Designing a minibinder against high mobility group B protein 2

The target was high mobility group B protein 2 from the obscura subgroup, possibly a single domain of it.

Target sequence: MIHSRAINPYFVFLDQFRDNLKKRNIQNIKPTVVAKMCGQKWREMSKAQKSVYIKKAKENRDSRDSAGKFE

Starting binder sequence: SKEFLREILRKLEEFLENPGLVDDFIEFLEENGYDLDYDDLDIIDYISAAIVMYKEAIEEGDEEAKENALDALEEMRERLERLLA

Backbone model:
């Protein structure tokens, strides 16, 4: 399951990407290096693969809107 | 520290007014990243991800990715303003 609370699909993907690196004991990498690695993977992904992160971001946004917060 | 977050906000605002500063902003993040308390780490990660996406979008002529990156950066600008208020 995706545990990100981000309301932006790419940030949802980044949160999972970072979590996977941590599970593999890959840590202490500069944010810009992680961003390059993550961005390369994101651009390789199909629309179907991206859709799970788009859906999660929408779910998170809808949840924040119900609590009276805006993006 | 809040001082670092204020500096990030200034750099972000400068970029949003003049996107030609993309490399300056990235260099700033690389020279000044880390050793913040853990509460600020996701802010750095998200801004880094969005600014790198912007740069790559410009290089490839990907207008959708460019617009998504700018939206994400504006989201982070708003988040920083609330945090620093």
């Amino acid at each position: 399951m995706i545990h990100s609370r981000a309301i932006n699909p790419y940030f949802v993907f980044l949160d999972q990407f970072r979590d996977n690196l941590k599970k593999r004991n890959i840590q202490n990498i500069k944010p810009t290096v992680v961003a390059k690695m993550c961005g390369q993977k994101w651009r390789e992904m199909s629309k179907a693969q991206k859709s799970v992160y788009i859906k999660k971001a929408k779910e998170n946004r809808d949840s924040r809107d119900s609590a009276g917060k805006f993006e | 520290s809040k001082e670092f977050l204020r500096e990030i906000l200034r750099k972000l605002e400068e970029f949003l007014e003049n996107p030609g500063l993309v490399d300056d902003f990235i260099e700033f993040l690389e020279e000044n990243g880390y050793d913040l308390d853990y509460d600020d780490l996701d802010i750095i990660d998200y801004i880094s991800a969005a600014i790198v996406m912007y740069k790559e979008a410009i290089e490839e002529g990907d207008e959708e990715a460019k617009e998504n990156a700018l939206d994400a950066l504006e989201e982070m600008r708003e988040r920083l303003e609330r945090l620093l208020a």

All structures here were predicted, and every verdict on binding was computed from them rather than measured.

The first variant swapped Y to W at position 46, in the binder's third helix, and E to D at position 75, in its fourth. The pair was predicted to be neutral. Like tyrosine, tryptophan lay against target F11 and L14 and hydrogen-bonded to D15, and it also reached A6. The shorter acid at position 75 traded contact with target I7 for a hydrogen bond to N8. The starting design was kept.

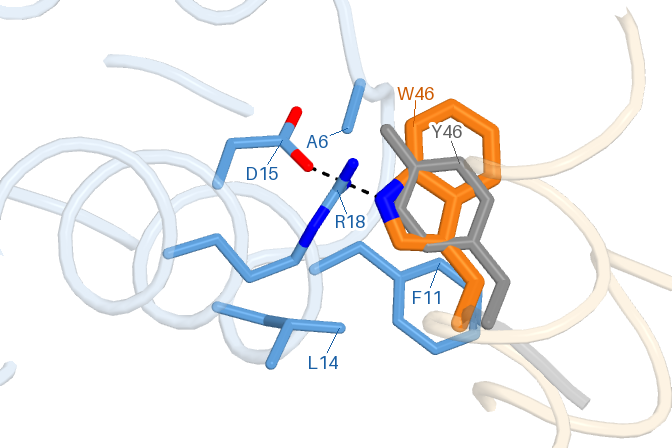
Y to W at binder position 46 beside target F11, L14 and D15, with the old side chain gray, the new one orange and target residues blue. Each close-up shows one of several predicted models, with close polar atoms joined by dashes; the text follows the consensus of the predictions, so the two can differ.

The next variant combined L to T at position 29, in the second helix, with Y to F at position 46, and ranked lower. Position 29 only grazed the target either way. Phenylalanine kept the ring contacts but, lacking a hydroxyl, lost the hydrogen bond to target D15. That loss was the likelier cause, although the swaps were not tested separately.

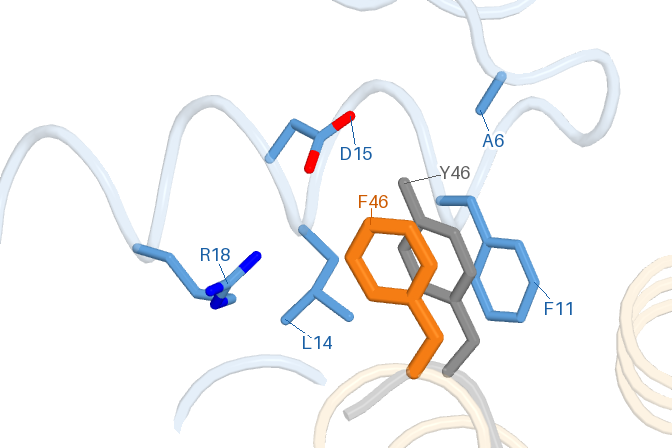
Y to F at binder position 46, with target F11, L14 and D15.

Swapping Y to L at position 46 and E to L at position 56, both in the third helix, was predicted to destabilize the complex severely. No reliable binding arrangement emerged, so the new contacts were unknown. Chemically, leucine could replace neither the hydrogen bond from binder Y46 to target D15 nor the salt bridge from binder E56 to target R43.

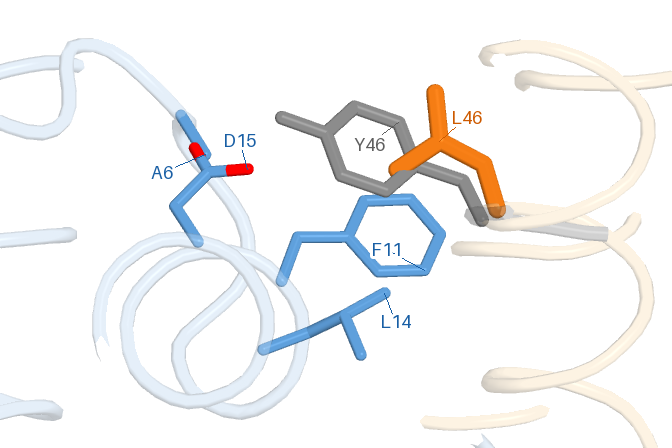
Y to L at binder position 46, with target A6, F11, L14 and D15.

Y to L at position 46 was then paired with E to N at position 78, in the fourth helix. This variant ranked far lower than the start and again could not be placed with confidence. Since binder E78 had made no consistent target contact, suspicion fell on the leucine shared with the previous variant.

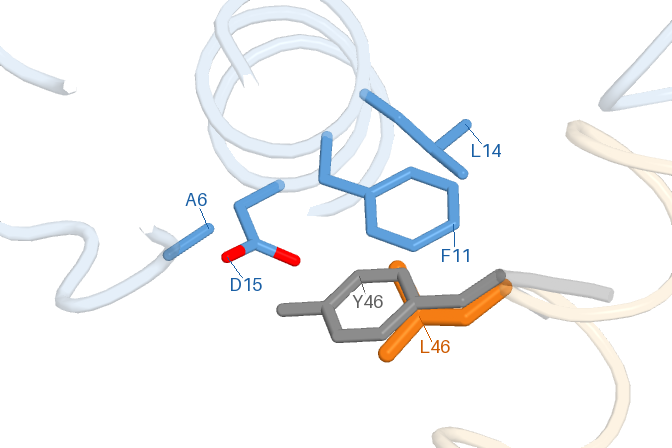
Target A6, F11, L14 and D15 around the Y to L swap at binder position 46.

D to M at position 45, in the third helix, came with A to S at position 65, in the fourth. Together they were predicted to stabilize the complex. Aspartate had formed a salt bridge with target R18, whereas methionine touched R18 and spread across the nonpolar L14, P31 and V34. Binder D42 took over the salt bridge, and the new serine merely brushed target R43. Covering the hydrophobic patch probably explained the gain, and this variant became the best design so far.

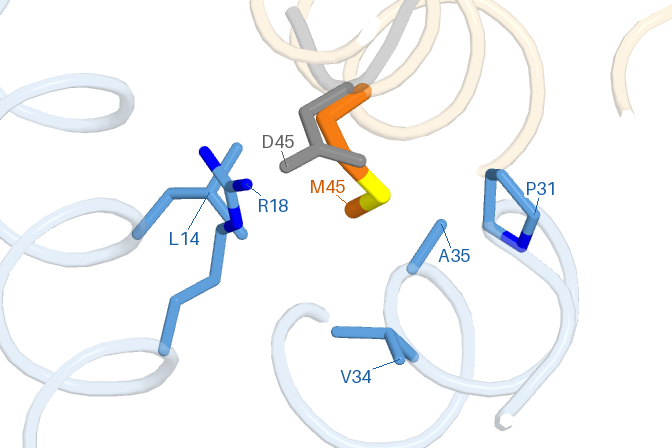
D to M at binder position 45, with target L14, R18, P31 and V34.

On that background, Y to W at position 34, in the loop after the second helix, and M to I at position 53, in the third helix, were predicted to be strongly deleterious. The original residues had rested against target K30 and Y10, respectively. No trustworthy model of the new complex was obtained. Isoleucine branches close to the backbone and might have fitted poorly, but this variant alone could not assign blame.

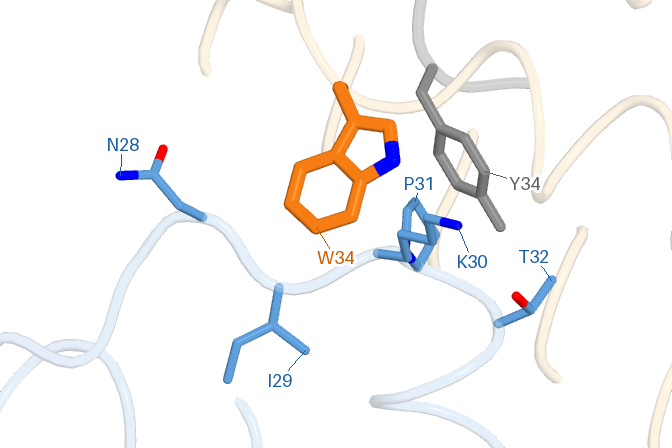
Y to W at binder position 34, with target residues N28 to T32.

Another variant joined Y to W at position 34 with L to Q at position 41, in the third helix. It ranked about level with the best design so far and was not retained. Tryptophan still met target K30 and glutamine reached P31, while binder V52 lost contact with target A35 and K36. Tryptophan was tolerated in this company, which pointed toward isoleucine as the trouble in the preceding variant.

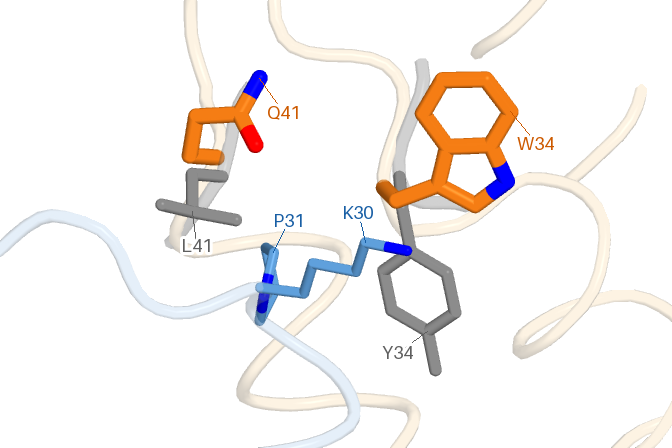
Y to W at binder position 34 and L to Q at position 41 near target K30 and P31, with the old binder overlaid on the new pose.

With S to N at position 48, in the third helix, and E to Y at position 75, the design ranked far lower. Asparagine touched target P31 and T32 just as serine had, while tyrosine gave up glutamate's contact with target I7 and found no lasting replacement. These modest changes did not fully explain so large a drop.

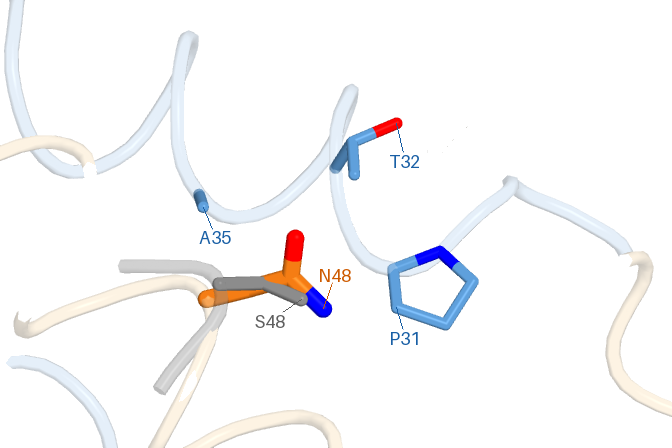
S to N at binder position 48, with target P31, T32 and A35.

G to E at position 33, in the loop, and Y to K at position 46 were predicted to be beneficial. Glycine had made no regular contact, but glutamate lay along target K30, P31 and T32, hydrogen-bonding to both the backbone and side chain of T32. Lysine stayed against target F11 and L14 and formed a salt bridge with D15. Either swap could have driven the gain, and both were carried forward. The results at position 46 suggested that a polar partner for target D15 mattered more than a ring, since tyrosine, tryptophan and lysine could supply one and phenylalanine and leucine could not.

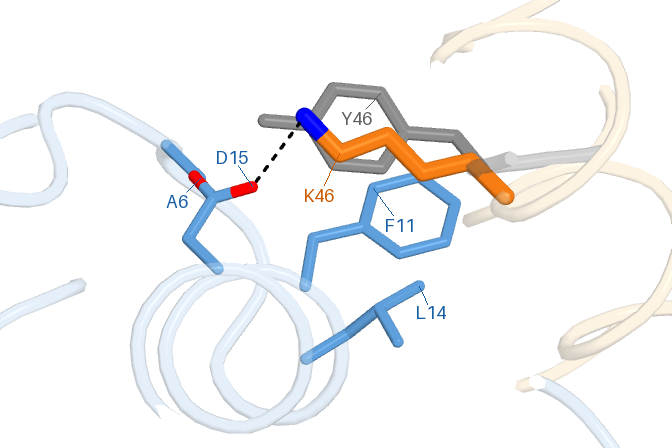
Y to K at binder position 46, with target F11, L14 and D15.

The following variant carried E to W at position 30, in the second helix, and M to K at position 76, in the fourth. It was predicted to destabilize the complex greatly. Tryptophan spread over target K30, T32 and V33 but forfeited a salt bridge to K36. Lysine still touched target F11, placing a charge where a nonpolar methionine had been. Losing the ion pair or partly burying that charge could each have been costly.

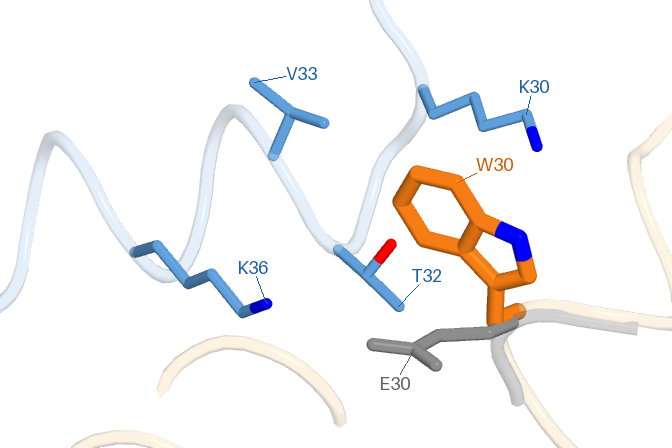
E to W at binder position 30, with target K30, T32, V33 and K36.

Swapping M to L at position 53 and E to R at position 74, in the fourth helix, gave a variant that ranked higher. Where methionine had met target Y10, leucine also engaged W42 and R43, although the salt bridge from binder E56 to target R43 disappeared. Position 74 stayed out of the interface, so the better fit of leucine seemed the main cause. This became the best design so far.

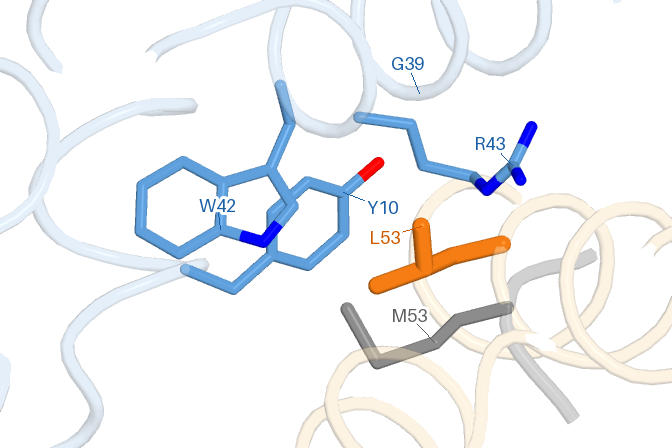
M to L at binder position 53, with target Y10, G39, W42 and R43.

Next came I to P at position 43, early in the third helix, and N to D at position 68, in the fourth. They were predicted to stabilize the complex, and both were kept. Asparagine had only skimmed target N8 and W42, whereas aspartate accepted a hydrogen bond from W42. Binder L53 also settled against target G39. Position 43 had no persistent target contact, though proline is often accommodated near the start of a helix and might have helped indirectly.

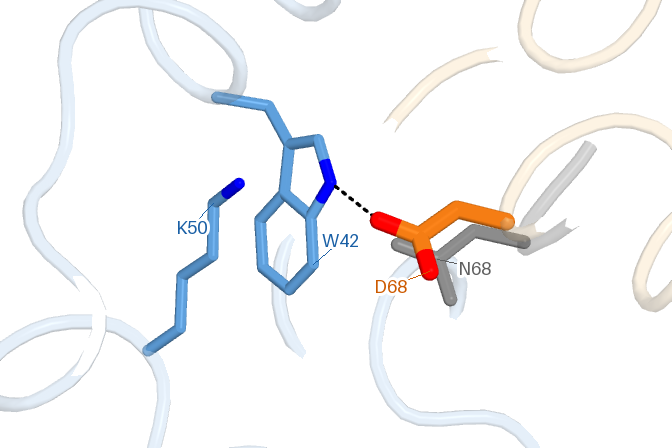
N to D at binder position 68, with target W42 and K50.

E to D at position 31, in the second helix, and Y to S at position 34 left the ranking essentially unchanged and were not adopted. Neither acid engaged the target, and serine retained only a trace of tyrosine's contact with target K30. A large ring at position 34 therefore appeared dispensable.

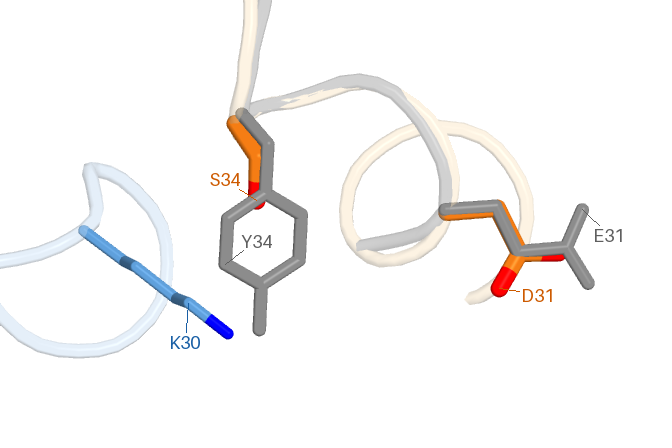
Y to S at binder position 34 and E to D at position 31, with target K30.

A variant with L to M at position 53 and E to H at position 60, both in the third helix, was predicted to be deleterious. Histidine remained against target R43, but the restored methionine kept only Y10, losing G39, W42 and R43. Binder A49 also lost its backbone hydrogen bond with target Y10. This reversal strengthened the case for leucine, although histidine might have contributed to the decline.

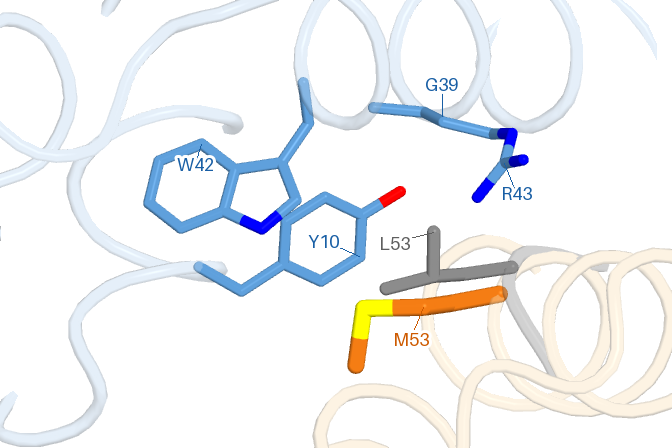
L to M at binder position 53, with target Y10, G39, W42 and R43.

M to L at position 45 and A to Q at position 50, also in the third helix, ranked far lower. Leucine held on to target P31 and V34 but no longer reached L14, R18 or A35. Glutamine put a larger, polar group against target F11, where alanine had sufficed. Contacts shifted elsewhere too, suggesting that shorter reach at one site, crowding at the other, or both had changed how the binder sat.

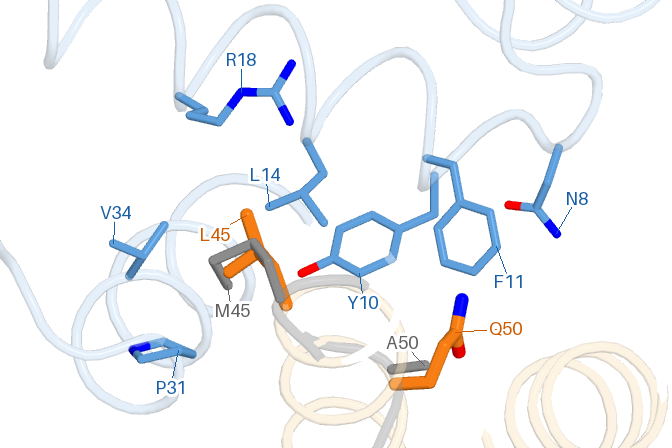
M to L at binder position 45 and A to Q at position 50, with target F11, L14, R18, P31 and V34.

In the fourth helix, D to S at position 71 and E to D at position 75 were predicted to be neutral. Both new residues hydrogen-bonded to target N8, while glutamate's contacts with target I7 and F11 were lost. As in the first variant, the exchange seemed roughly even, and the best design so far stood.

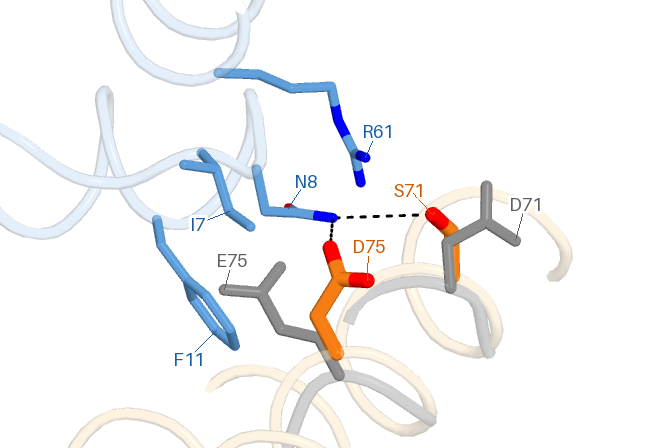
E to D at binder position 75 and D to S at position 71, with target I7, N8 and F11.

V to F at position 52, in the third helix, was combined with D to N at position 62, in the loop after it. The prediction was a strongly destabilized complex. Phenylalanine added target T32 to valine's contacts with A35 and K36, but binder M45 lost touch with target L14 and A35, perhaps because the ring wedged the surfaces apart. Asparagine gave up a salt bridge to target R43. Binder E56 and E60 formed new bridges to that arginine without rescuing the variant.

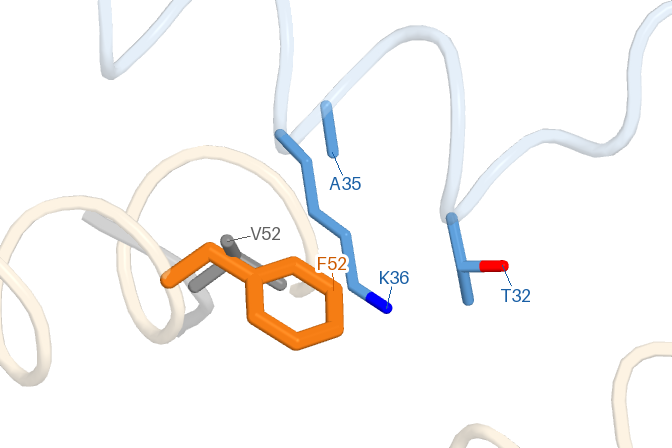
V to F at binder position 52, with target T32, A35 and K36.

The swaps D to E at position 62 and S to W at position 65 were predicted to be highly deleterious. Despite keeping the charge, glutamate lost the salt bridge to target R43. Tryptophan lay against that arginine, while binder L53 lost contact with target G39 and R43. The bulky ring may have disturbed this cluster, though the longer acid could also have been responsible.

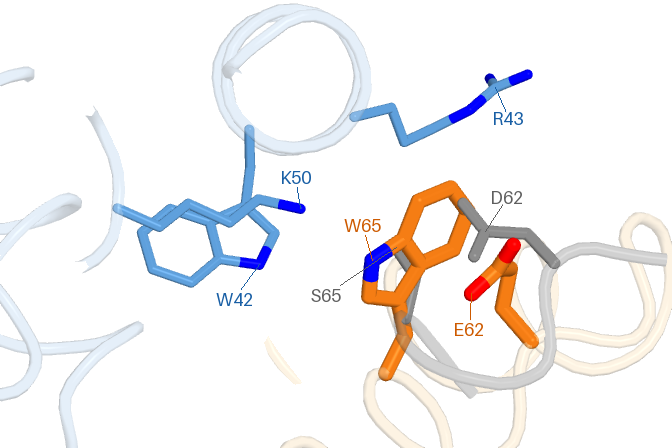
S to W at binder position 65 and D to E at position 62, with target W42, R43 and K50.

A variant with S to L at position 48 and D to W at position 68 ranked about the same as the best design so far and was not kept. Leucine touched target P31 but not T32. Tryptophan exchanged the hydrogen bond to target W42 for nonpolar contact with P9, W42 and I54. Position 68 thus appeared to accept either kind of interaction, unless opposing effects of the swaps had cancelled.

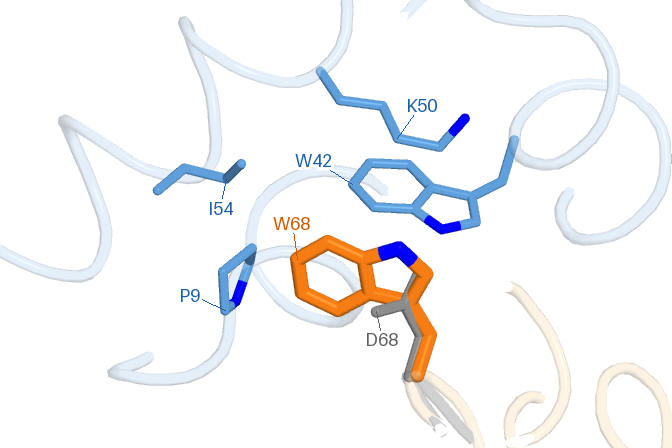
D to W at binder position 68, with target P9, W42, K50 and I54.

The best design overall carried G to E at position 33, I to P at position 43, D to M at position 45, Y to K at position 46, M to L at position 53, A to S at position 65, N to D at position 68 and E to R at position 74. It ranked far higher than the start, and its interface was predicted with confidence.

Final binder sequence: SKEFLREILRKLEEFLENPGLVDDFIEFLEENEYDLDYDDLDPIMKISAAIVLYKEAIEEGDEESKEDALDALREMRERLERLLA

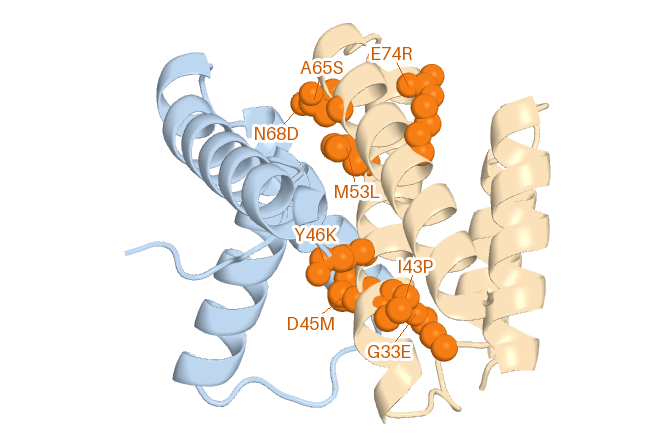
The whole final complex, with the target pale blue, the binder pale orange and side chains that differ from the start as orange spheres.

Because the swaps came in pairs, preferences at single positions remained inferences. The predictions favored a binder whose third helix carried the core of the interface: a long, nonpolar methionine at position 45 spanning target L14, P31 and V34, and leucine at position 53 against target Y10, G39, W42 and R43. At position 46 they favored a side chain, such as lysine, that could cover target F11 and L14 while bonding to D15. The compact binder residues A49, A50 and V52, with M76 against target F11, completed this core.

Around the core, the predictions favored acids on the binder: E33 for target T32, E30 for target K36, D42 for target R18 and D62 for target R43. Position 68 could meet target W42 with aspartate or tryptophan, and position 34 tolerated large or small residues. The changes to avoid, judging by the variants that ranked lower, were a purely nonpolar residue at position 46, leucine at 45, isoleucine at 53, added bulk at 50, 52 or 65, lysine at 76, asparagine at 48 together with tyrosine at 75, and loss of the salt bridges from positions 30 and 62.